Researcher: A leucine in the N-terminal loop of the target, a STAS domain-containing protein, meets this nanobody backbone to backbone.

The target sequence is MSSPATSLLPETLDTSAAGPLRIALLDRIDRGEPVRLDGSEVTRAGLACLQVLASARATAAEQDVDFRLDQPSEALARMIALAGLDAALGLPGDDDRDLAA

The starting nanobody is EVQLVESGGGVVQPGGSLRLSCAASGFPFSRYDMYWYRQAAGIERELIASIGFAGGIRYADSVKGRFTISRDNSENTMYLQMNSLRAEDTGLYYCVKSLVGPRGEPPGSDVWGQGTLVTVSS

The predicted pose of the binder on its target:
Amino acid sequence: MSSPATSLLPETLDTSAAGPLRIALLDRIDRGEPVRLDGSEVTRAGLACLQVLASARATAAEQDVDFRLDQPSEALARMIALAGLDAALGLPGDDDRDLAA
Amino acid sequence: EVQLVESGGGVVQPGGSLRLSCAASGFPFSRYDMYWYRQAAGIERELIASIGFAGGIRYADSVKGRFTISRDNSENTMYLQMNSLRAEDTGLYYCVKSLVGPRGEPPGSDVWGQGTLVTVSS
Repeated sequence: MSSPATSLLPETLDTSAAGPLRIALLDRIDRGEPVRLDGSEVTRAGLACLQVLASARATAAEQDVDFRLDQPSEALARMIALAGLDAALGLPGDDDRDLAA
Repeated sequence: EVQLVESGGGVVQPGGSLRLSCAASGFPFSRYDMYWYRQAAGIERELIASIGFAGGIRYADSVKGRFTISRDNSENTMYLQMNSLRAEDTGLYYCVKSLVGPRGEPPGSDVWGQGTLVTVSS
């Protein structure tokens, strides 16, 4: 099945992946193309890549380009929460779950 | 003009290996998700492997552990390494560039190569 709306993130988002990831994301944002990422296969994520994702989302917002991180794996969601980046990535955080009103 | 040219198909015995290549031109290759599909006679095309612009890789269950997709953005080329080939892997293998663009291009804007034939036969 072709899925042009969502692009899969690699299983490992380590420091060496951060530069190429940043370039790829900004190239799409600068063209006005939506960035829709599927995080379901991520098993490891480092802070450098998480900061790249957060920064790209902020840049997309400034340029009115849609940016979404869909289906974060349990491992990815845990690392995002540990880094305090849930809000920066547009995700419901532990605070939302803890504060069920 | 977008072009995708597959190569590397051939006849091989069960248990053998082949490496397919897809040479891409006419678009900024590194920015696009790329796919391998296959089609056996009388069957709908099956997505067997994908590699995203962000680096993610996915395989169909039928090939997981035996096939490896990769890309070389400096050469505008995608590869499929096929090991432990089986008779059911016989078919025409296509590389496919994902649907494109913020301009709302119509469905079916995916670009397909002409395919390279793989025959696994004892």

Modeller: That leucine is target L8, numbering each chain sequentially rather than by an antibody scheme. All structures and binding effects here are computed, and only experiments could confirm them. Each mutant is compared with the template, the best design so far.

Researcher: What does G52S do? In CDR2, G52 only grazes target S7.

Modeller: Predicted binding is stronger, and this becomes the template. The serine rests against target S7 and L8 and hydrogen-bonds to the L8 backbone, probably helping to hold that loop.

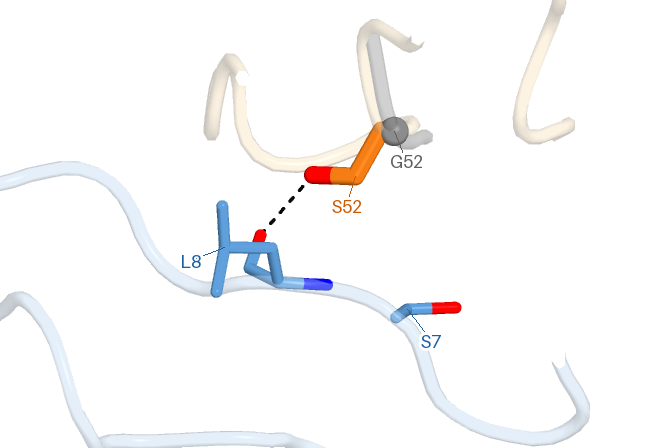
G52S beside target S7 and L8, with the old side chain gray, the new one orange and target residues blue. Here and below, any dashes link polar atoms that lie close in one sampled model; the description keeps to bonds found in a majority of the models.

Researcher: And P102Y+D110V, in CDR3? P102 has no steady contact, while D110 hydrogen-bonds to the side chain and backbone of target S3.

Modeller: Predicted affinity falls sharply, and no reliable pose emerges. Valine's side chain cannot make those bonds, though losing proline could also alter the loop.

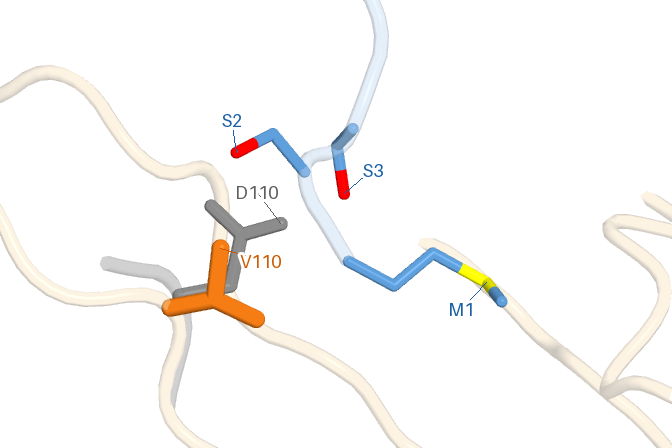
D110V laid onto the earlier design's pose, near target M1, S2 and S3.

Researcher: What about R58Y+R103N? R58 touches target L8, hydrogen-bonds to S40 and pairs with E41; R103 forms a salt bridge with target D64.

Modeller: The modelled interface deteriorates. Y58 merely brushes target L8, and N103 has no steady partner. Removing positive charges opposite acidic residues is the likely cost, but either replacement could dominate.

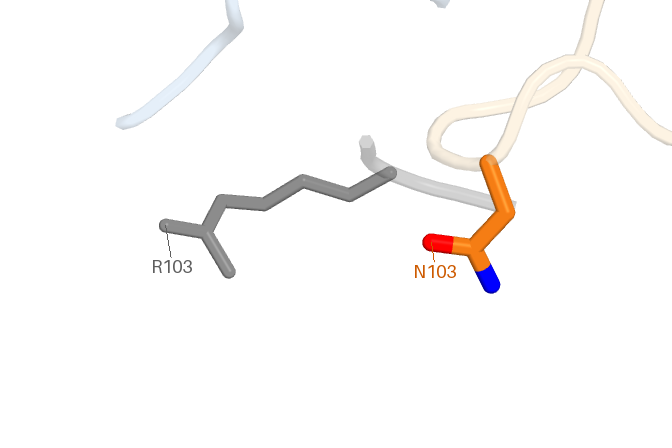
R103N, with the old binder laid onto the new pose and no target residue close enough to draw.

Researcher: G56 in CDR2 makes the backbone hydrogen bond with target L8. How does G56Y fare?

Modeller: Predicted binding is much weaker. The nanobody cannot be placed with confidence; plausibly, a ring does not fit where the backbones approach so closely.

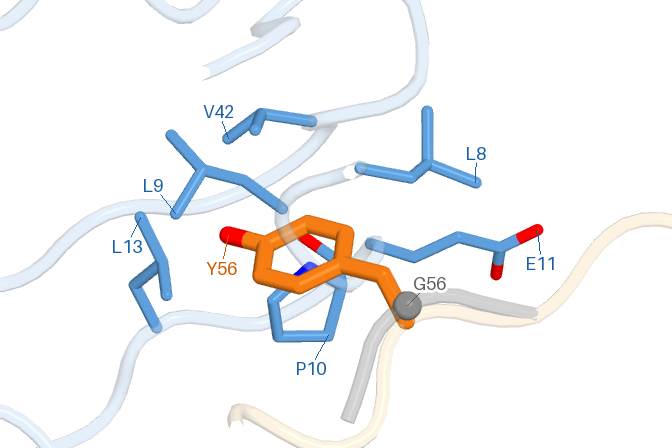
G56Y laid onto the earlier design's pose, near target L8, L9, P10 and E11.

Researcher: And Y35E? This CDR1 tyrosine lies against target S3 and P4.

Modeller: Predicted affinity falls. Glutamate finds no steady contact, the pose shifts, and binder Y32 loses its hydrogen bond to target E33. An aromatic face probably suits the target's proline better than a charge does.

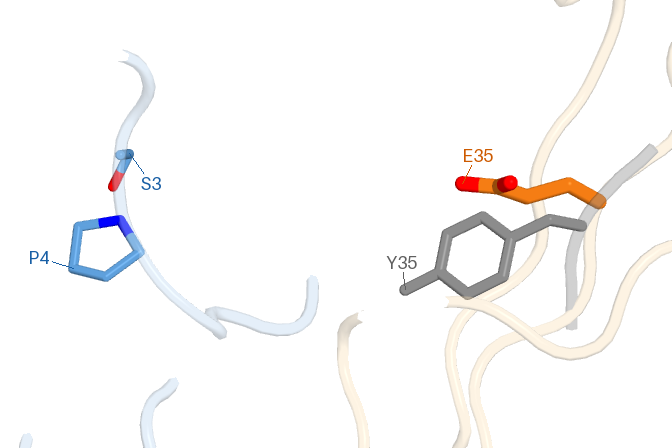
Y35E beside target S3 and P4.

Researcher: Take Y32N+G56A. Y32, in CDR1, hydrogen-bonds to target R31 and E33, and G56 to the target's L8 backbone.

Modeller: The modelled interface deteriorates badly. N32 loses those bonds, while A56 presses against target L8, L9 and P10 without the backbone bond. Asparagine may be too short, and even a methyl group may separate the backbones.

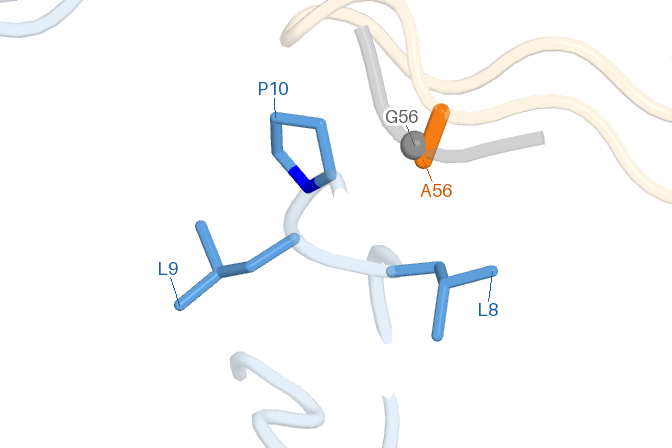
G56A beside target L8, L9 and P10.

Researcher: What of G56S+I57E? Next to G56's backbone bond, I57 lightly touches target L8 and E41.

Modeller: The result is far weaker predicted binding. The nanobody sits differently, with S56 grazing target R31 and E33, and E57 disengaged. Crowding at position 56 or repulsion from target E41 could be responsible.

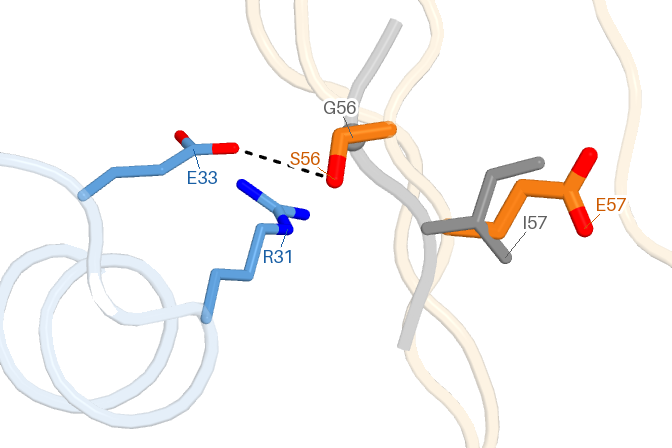
G56S+I57E near target R31 and E33, with the old binder laid onto the new pose.

Researcher: And Y32S+A54F? Y32 bonds to target R31 and E33; A54, in CDR2, skims target L8, L9, P10 and L21.

Modeller: Predicted affinity falls. F54 nestles against target S7, L21, A24, L25 and L37, but binder F53 loses target S7 and L25, and S32 has no steady contact. The phenylalanines may compete for one hydrophobic patch, though losing Y32 could explain the result alone.

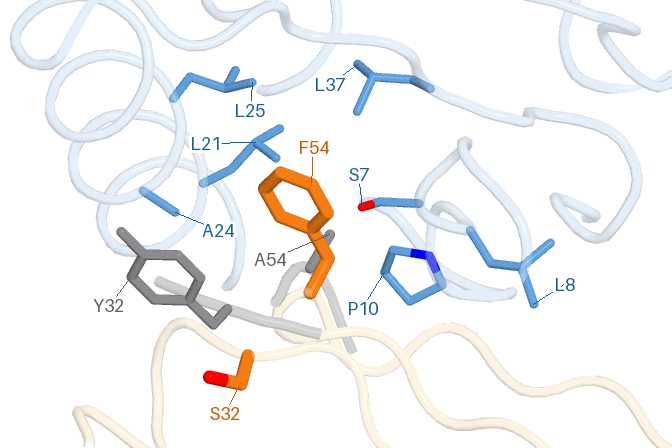
Y32S+A54F, with target residues including S7, L21, A24, L25 and L37.

Researcher: How about I57K+P107L? I57 grazes target L8 and E41, and P107 in CDR3 has no steady partner.

Modeller: This mutant's predicted binding is weaker. K57 just reaches target L8 and L107 remains unengaged, while the pose shifts and binder Y32, D33 and Y35 lose contacts. The replaced residues' own contacts do not explain why.

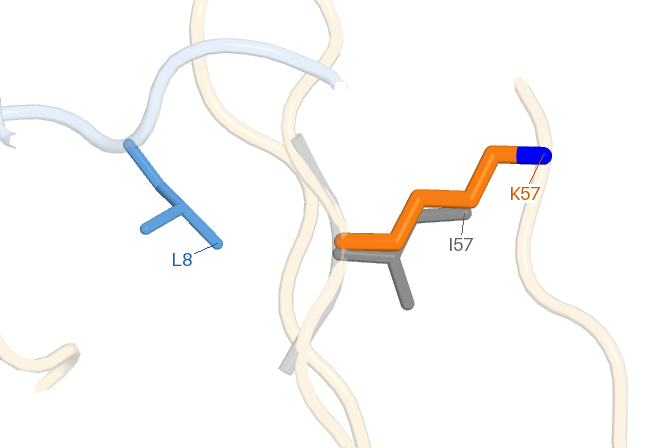
I57K beside target L8.

Researcher: What happens with R31L+S98E? Binder R31 touches target A24, pairs with D27 and has a backbone hydrogen bond to R28, all in a helix. S98, in CDR3, scarcely reaches target R28.

Modeller: Predicted affinity rises, and both replacements join G52S in the template. E98 forms a salt bridge with target R28. L31 keeps the backbone bond and lies against target D27 and R31. The new charge pair may help, as may removing a positive charge near the target's arginines.

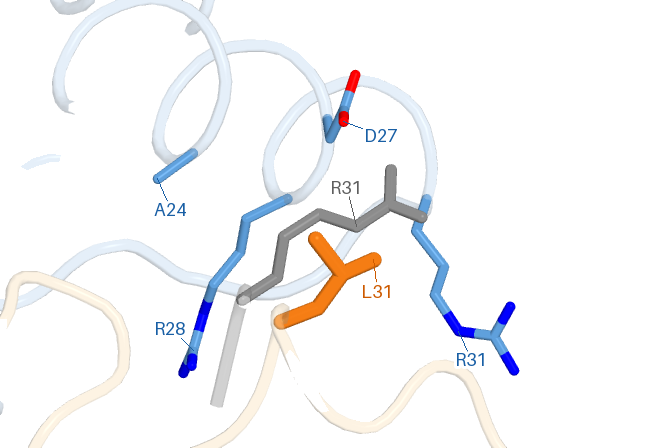
R31L beside target A24, D27, R28 and R31.

Researcher: And Y32D? Y32 hydrogen-bonds to target R31 and E33, and also leans on E33.

Modeller: The modelled interface deteriorates severely. Those contacts vanish, as does the bridge from E98 to target R28. Aspartate sits near target E33, so repulsion probably compounds the loss of tyrosine.

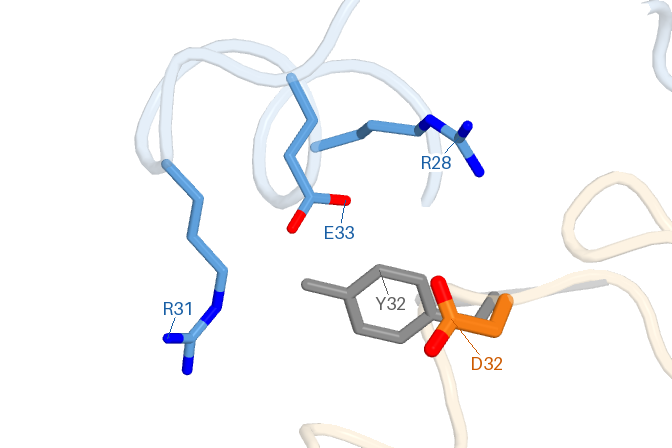
Y32D beside target R28, R31 and E33.

Researcher: What about S52G+R103Y? S52 holds target S7 and L8, while R103 now only brushes target R36.

Modeller: Predicted affinity falls steeply. Glycine loses the hydrogen bond to target L8, Y103 has no steady contact, and the pose shifts. That fits the benefit of G52S alone, although R103Y may contribute.

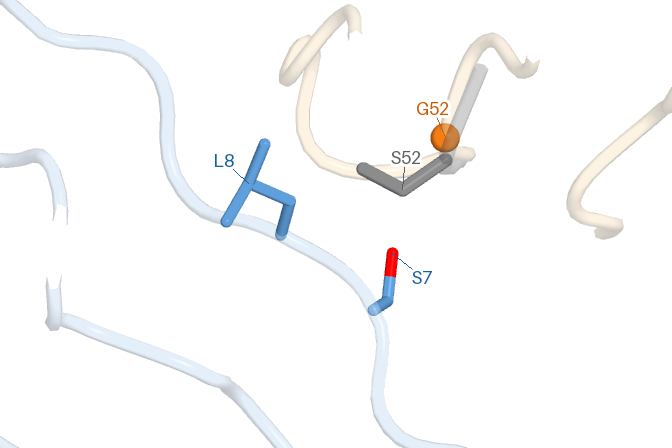
S52G beside target S7 and L8.

Researcher: And D33T+E105Y? D33, in CDR1, touches and hydrogen-bonds to target S7; E105, in CDR3, has no lasting contact.

Modeller: Binding is predicted to be weaker. T33 keeps a hydrogen bond but loses the close packing, and Y105 gains no partner. A looser fit or reduced negative charge might matter; the contacts leave it unclear.

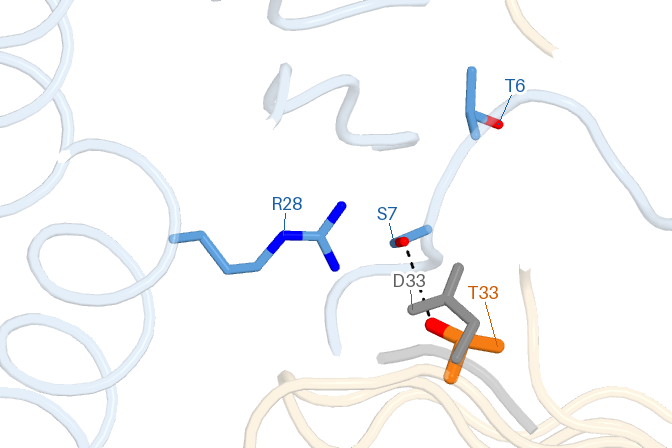
D33T beside target T6, S7 and R28.

Researcher: How does P28T+L31D fare? Both CDR1 residues rest on target R31, and L31 also touches target D27 and has the backbone bond to R28.

Modeller: The modelled interface improves, making this the template. D31 keeps the backbone bond and forms a salt bridge with target R31, which Y32 now lies against and T28 only grazes. The bridge may outweigh having the like-charged target D27 nearby, but neither replacement is seen alone.

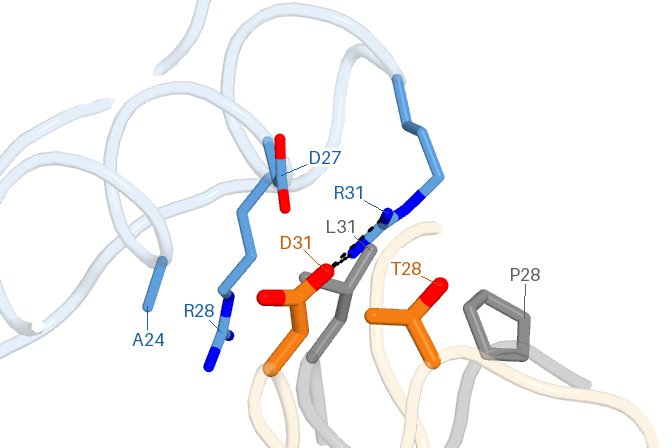
P28T+L31D beside target A24, D27, R28 and R31.

Researcher: And Y32S by itself? Y32 now both covers and hydrogen-bonds to target R31 and E33.

Modeller: Predicted affinity falls. Serine holds neither partner, and binder D31 loses its backbone bond to target R28. A hydroxyl on so short a side chain probably cannot span the gap.

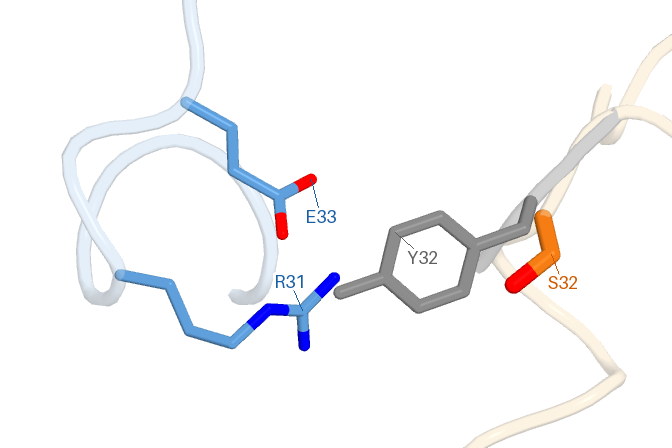
Y32S beside target R31 and E33.

Researcher: What of Y32F+Y35D? Y32 engages target R31 and E33, and Y35 covers target S3 and P4.

Modeller: Predicted binding is far weaker. Neither new residue keeps a steady contact, and the E98 salt bridge disappears. Y32's hydroxyl may matter, but an acid at position 35 is already unfavorable in Y35E, so the blame is uncertain.

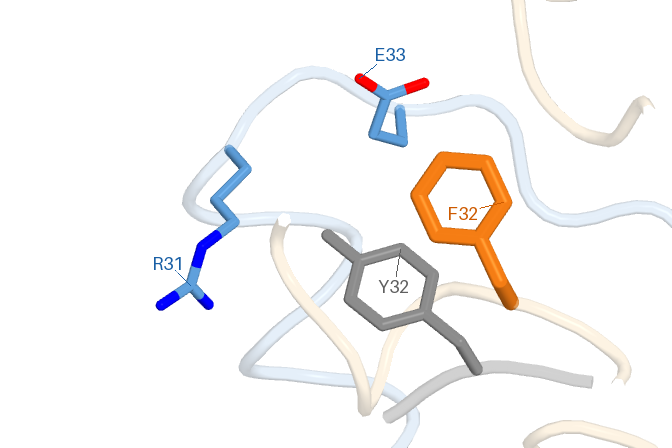
Y32F beside target R31 and E33.

Researcher: And Y32Q, starting from the same tyrosine contacts with target R31 and E33?

Modeller: There is a large fall in predicted affinity. Glutamine only skims target R28 and E33, and binder L47 leaves target P4. Being able to hydrogen-bond seems insufficient without tyrosine's reach and rigid ring.

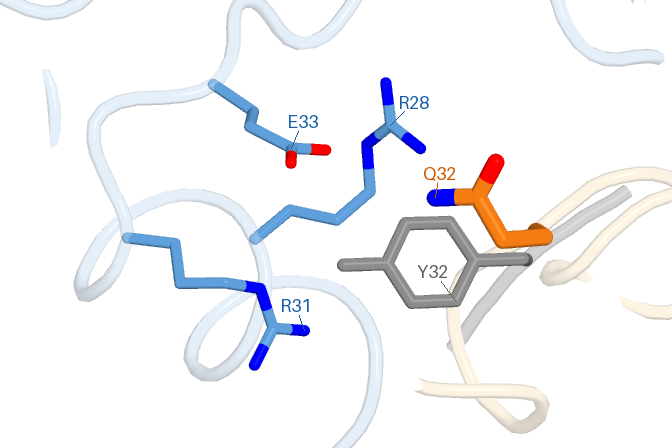
Y32Q beside target R28, R31 and E33.

Researcher: What does S52V do? S52 sits against target S7 and L8, bonded to the L8 backbone.

Modeller: The modelled interface deteriorates greatly, leaving no trustworthy pose. Valine lacks the hydroxyl, and its branched side chain may crowd the loop.

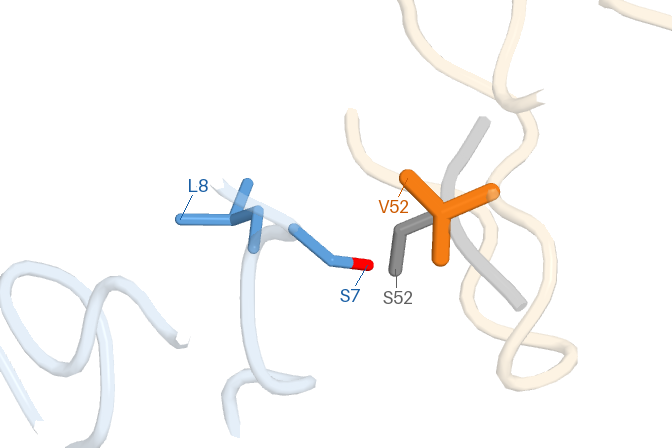
S52V laid onto the earlier design's pose, beside target S7 and L8.

Researcher: Which design ranks highest overall?

Modeller: The one carrying P28T+R31D+G52S+S98E, whose predicted binding is far stronger than the start's, with a confidently modelled interface.

Its sequence is EVQLVESGGGVVQPGGSLRLSCAASGFTFSDYDMYWYRQAAGIERELIASISFAGGIRYADSVKGRFTISRDNSENTMYLQMNSLRAEDTGLYYCVKELVGPRGEPPGSDVWGQGTLVTVSS

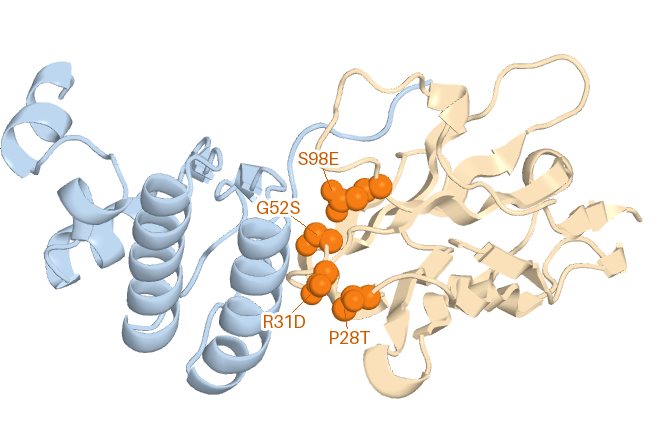
The whole final complex, with the target pale blue, the binder pale orange and side chains that differ from the start as orange spheres.

Researcher: So what does this target want from a binder?

Modeller: Along the target's N-terminal loop, the predictions favor a close fit: serine at binder position 52 and glycine at 56, both bonding to the target L8 backbone, aspartate at 33 for target S7, and tyrosine at 35 over target S3 and P4. Binder F53 covers the hydrophobic patch of target A24, L25 and L37, though no mutant replaces it.

Around the helix, they favor tyrosine at 32, spanning target R31 and E33, and acids at 31 and 98 facing target R31 and R28. Arginine at 58 suits the acidic area around target D38 and E41. These charge preferences, like that at 33, rest on paired replacements.

They disfavor bulk at 52 or 56, an acid at 35, and every replacement of Y32 considered here. Negative charge appears useful opposite the target's arginines, but costly where it displaces a well-seated tyrosine.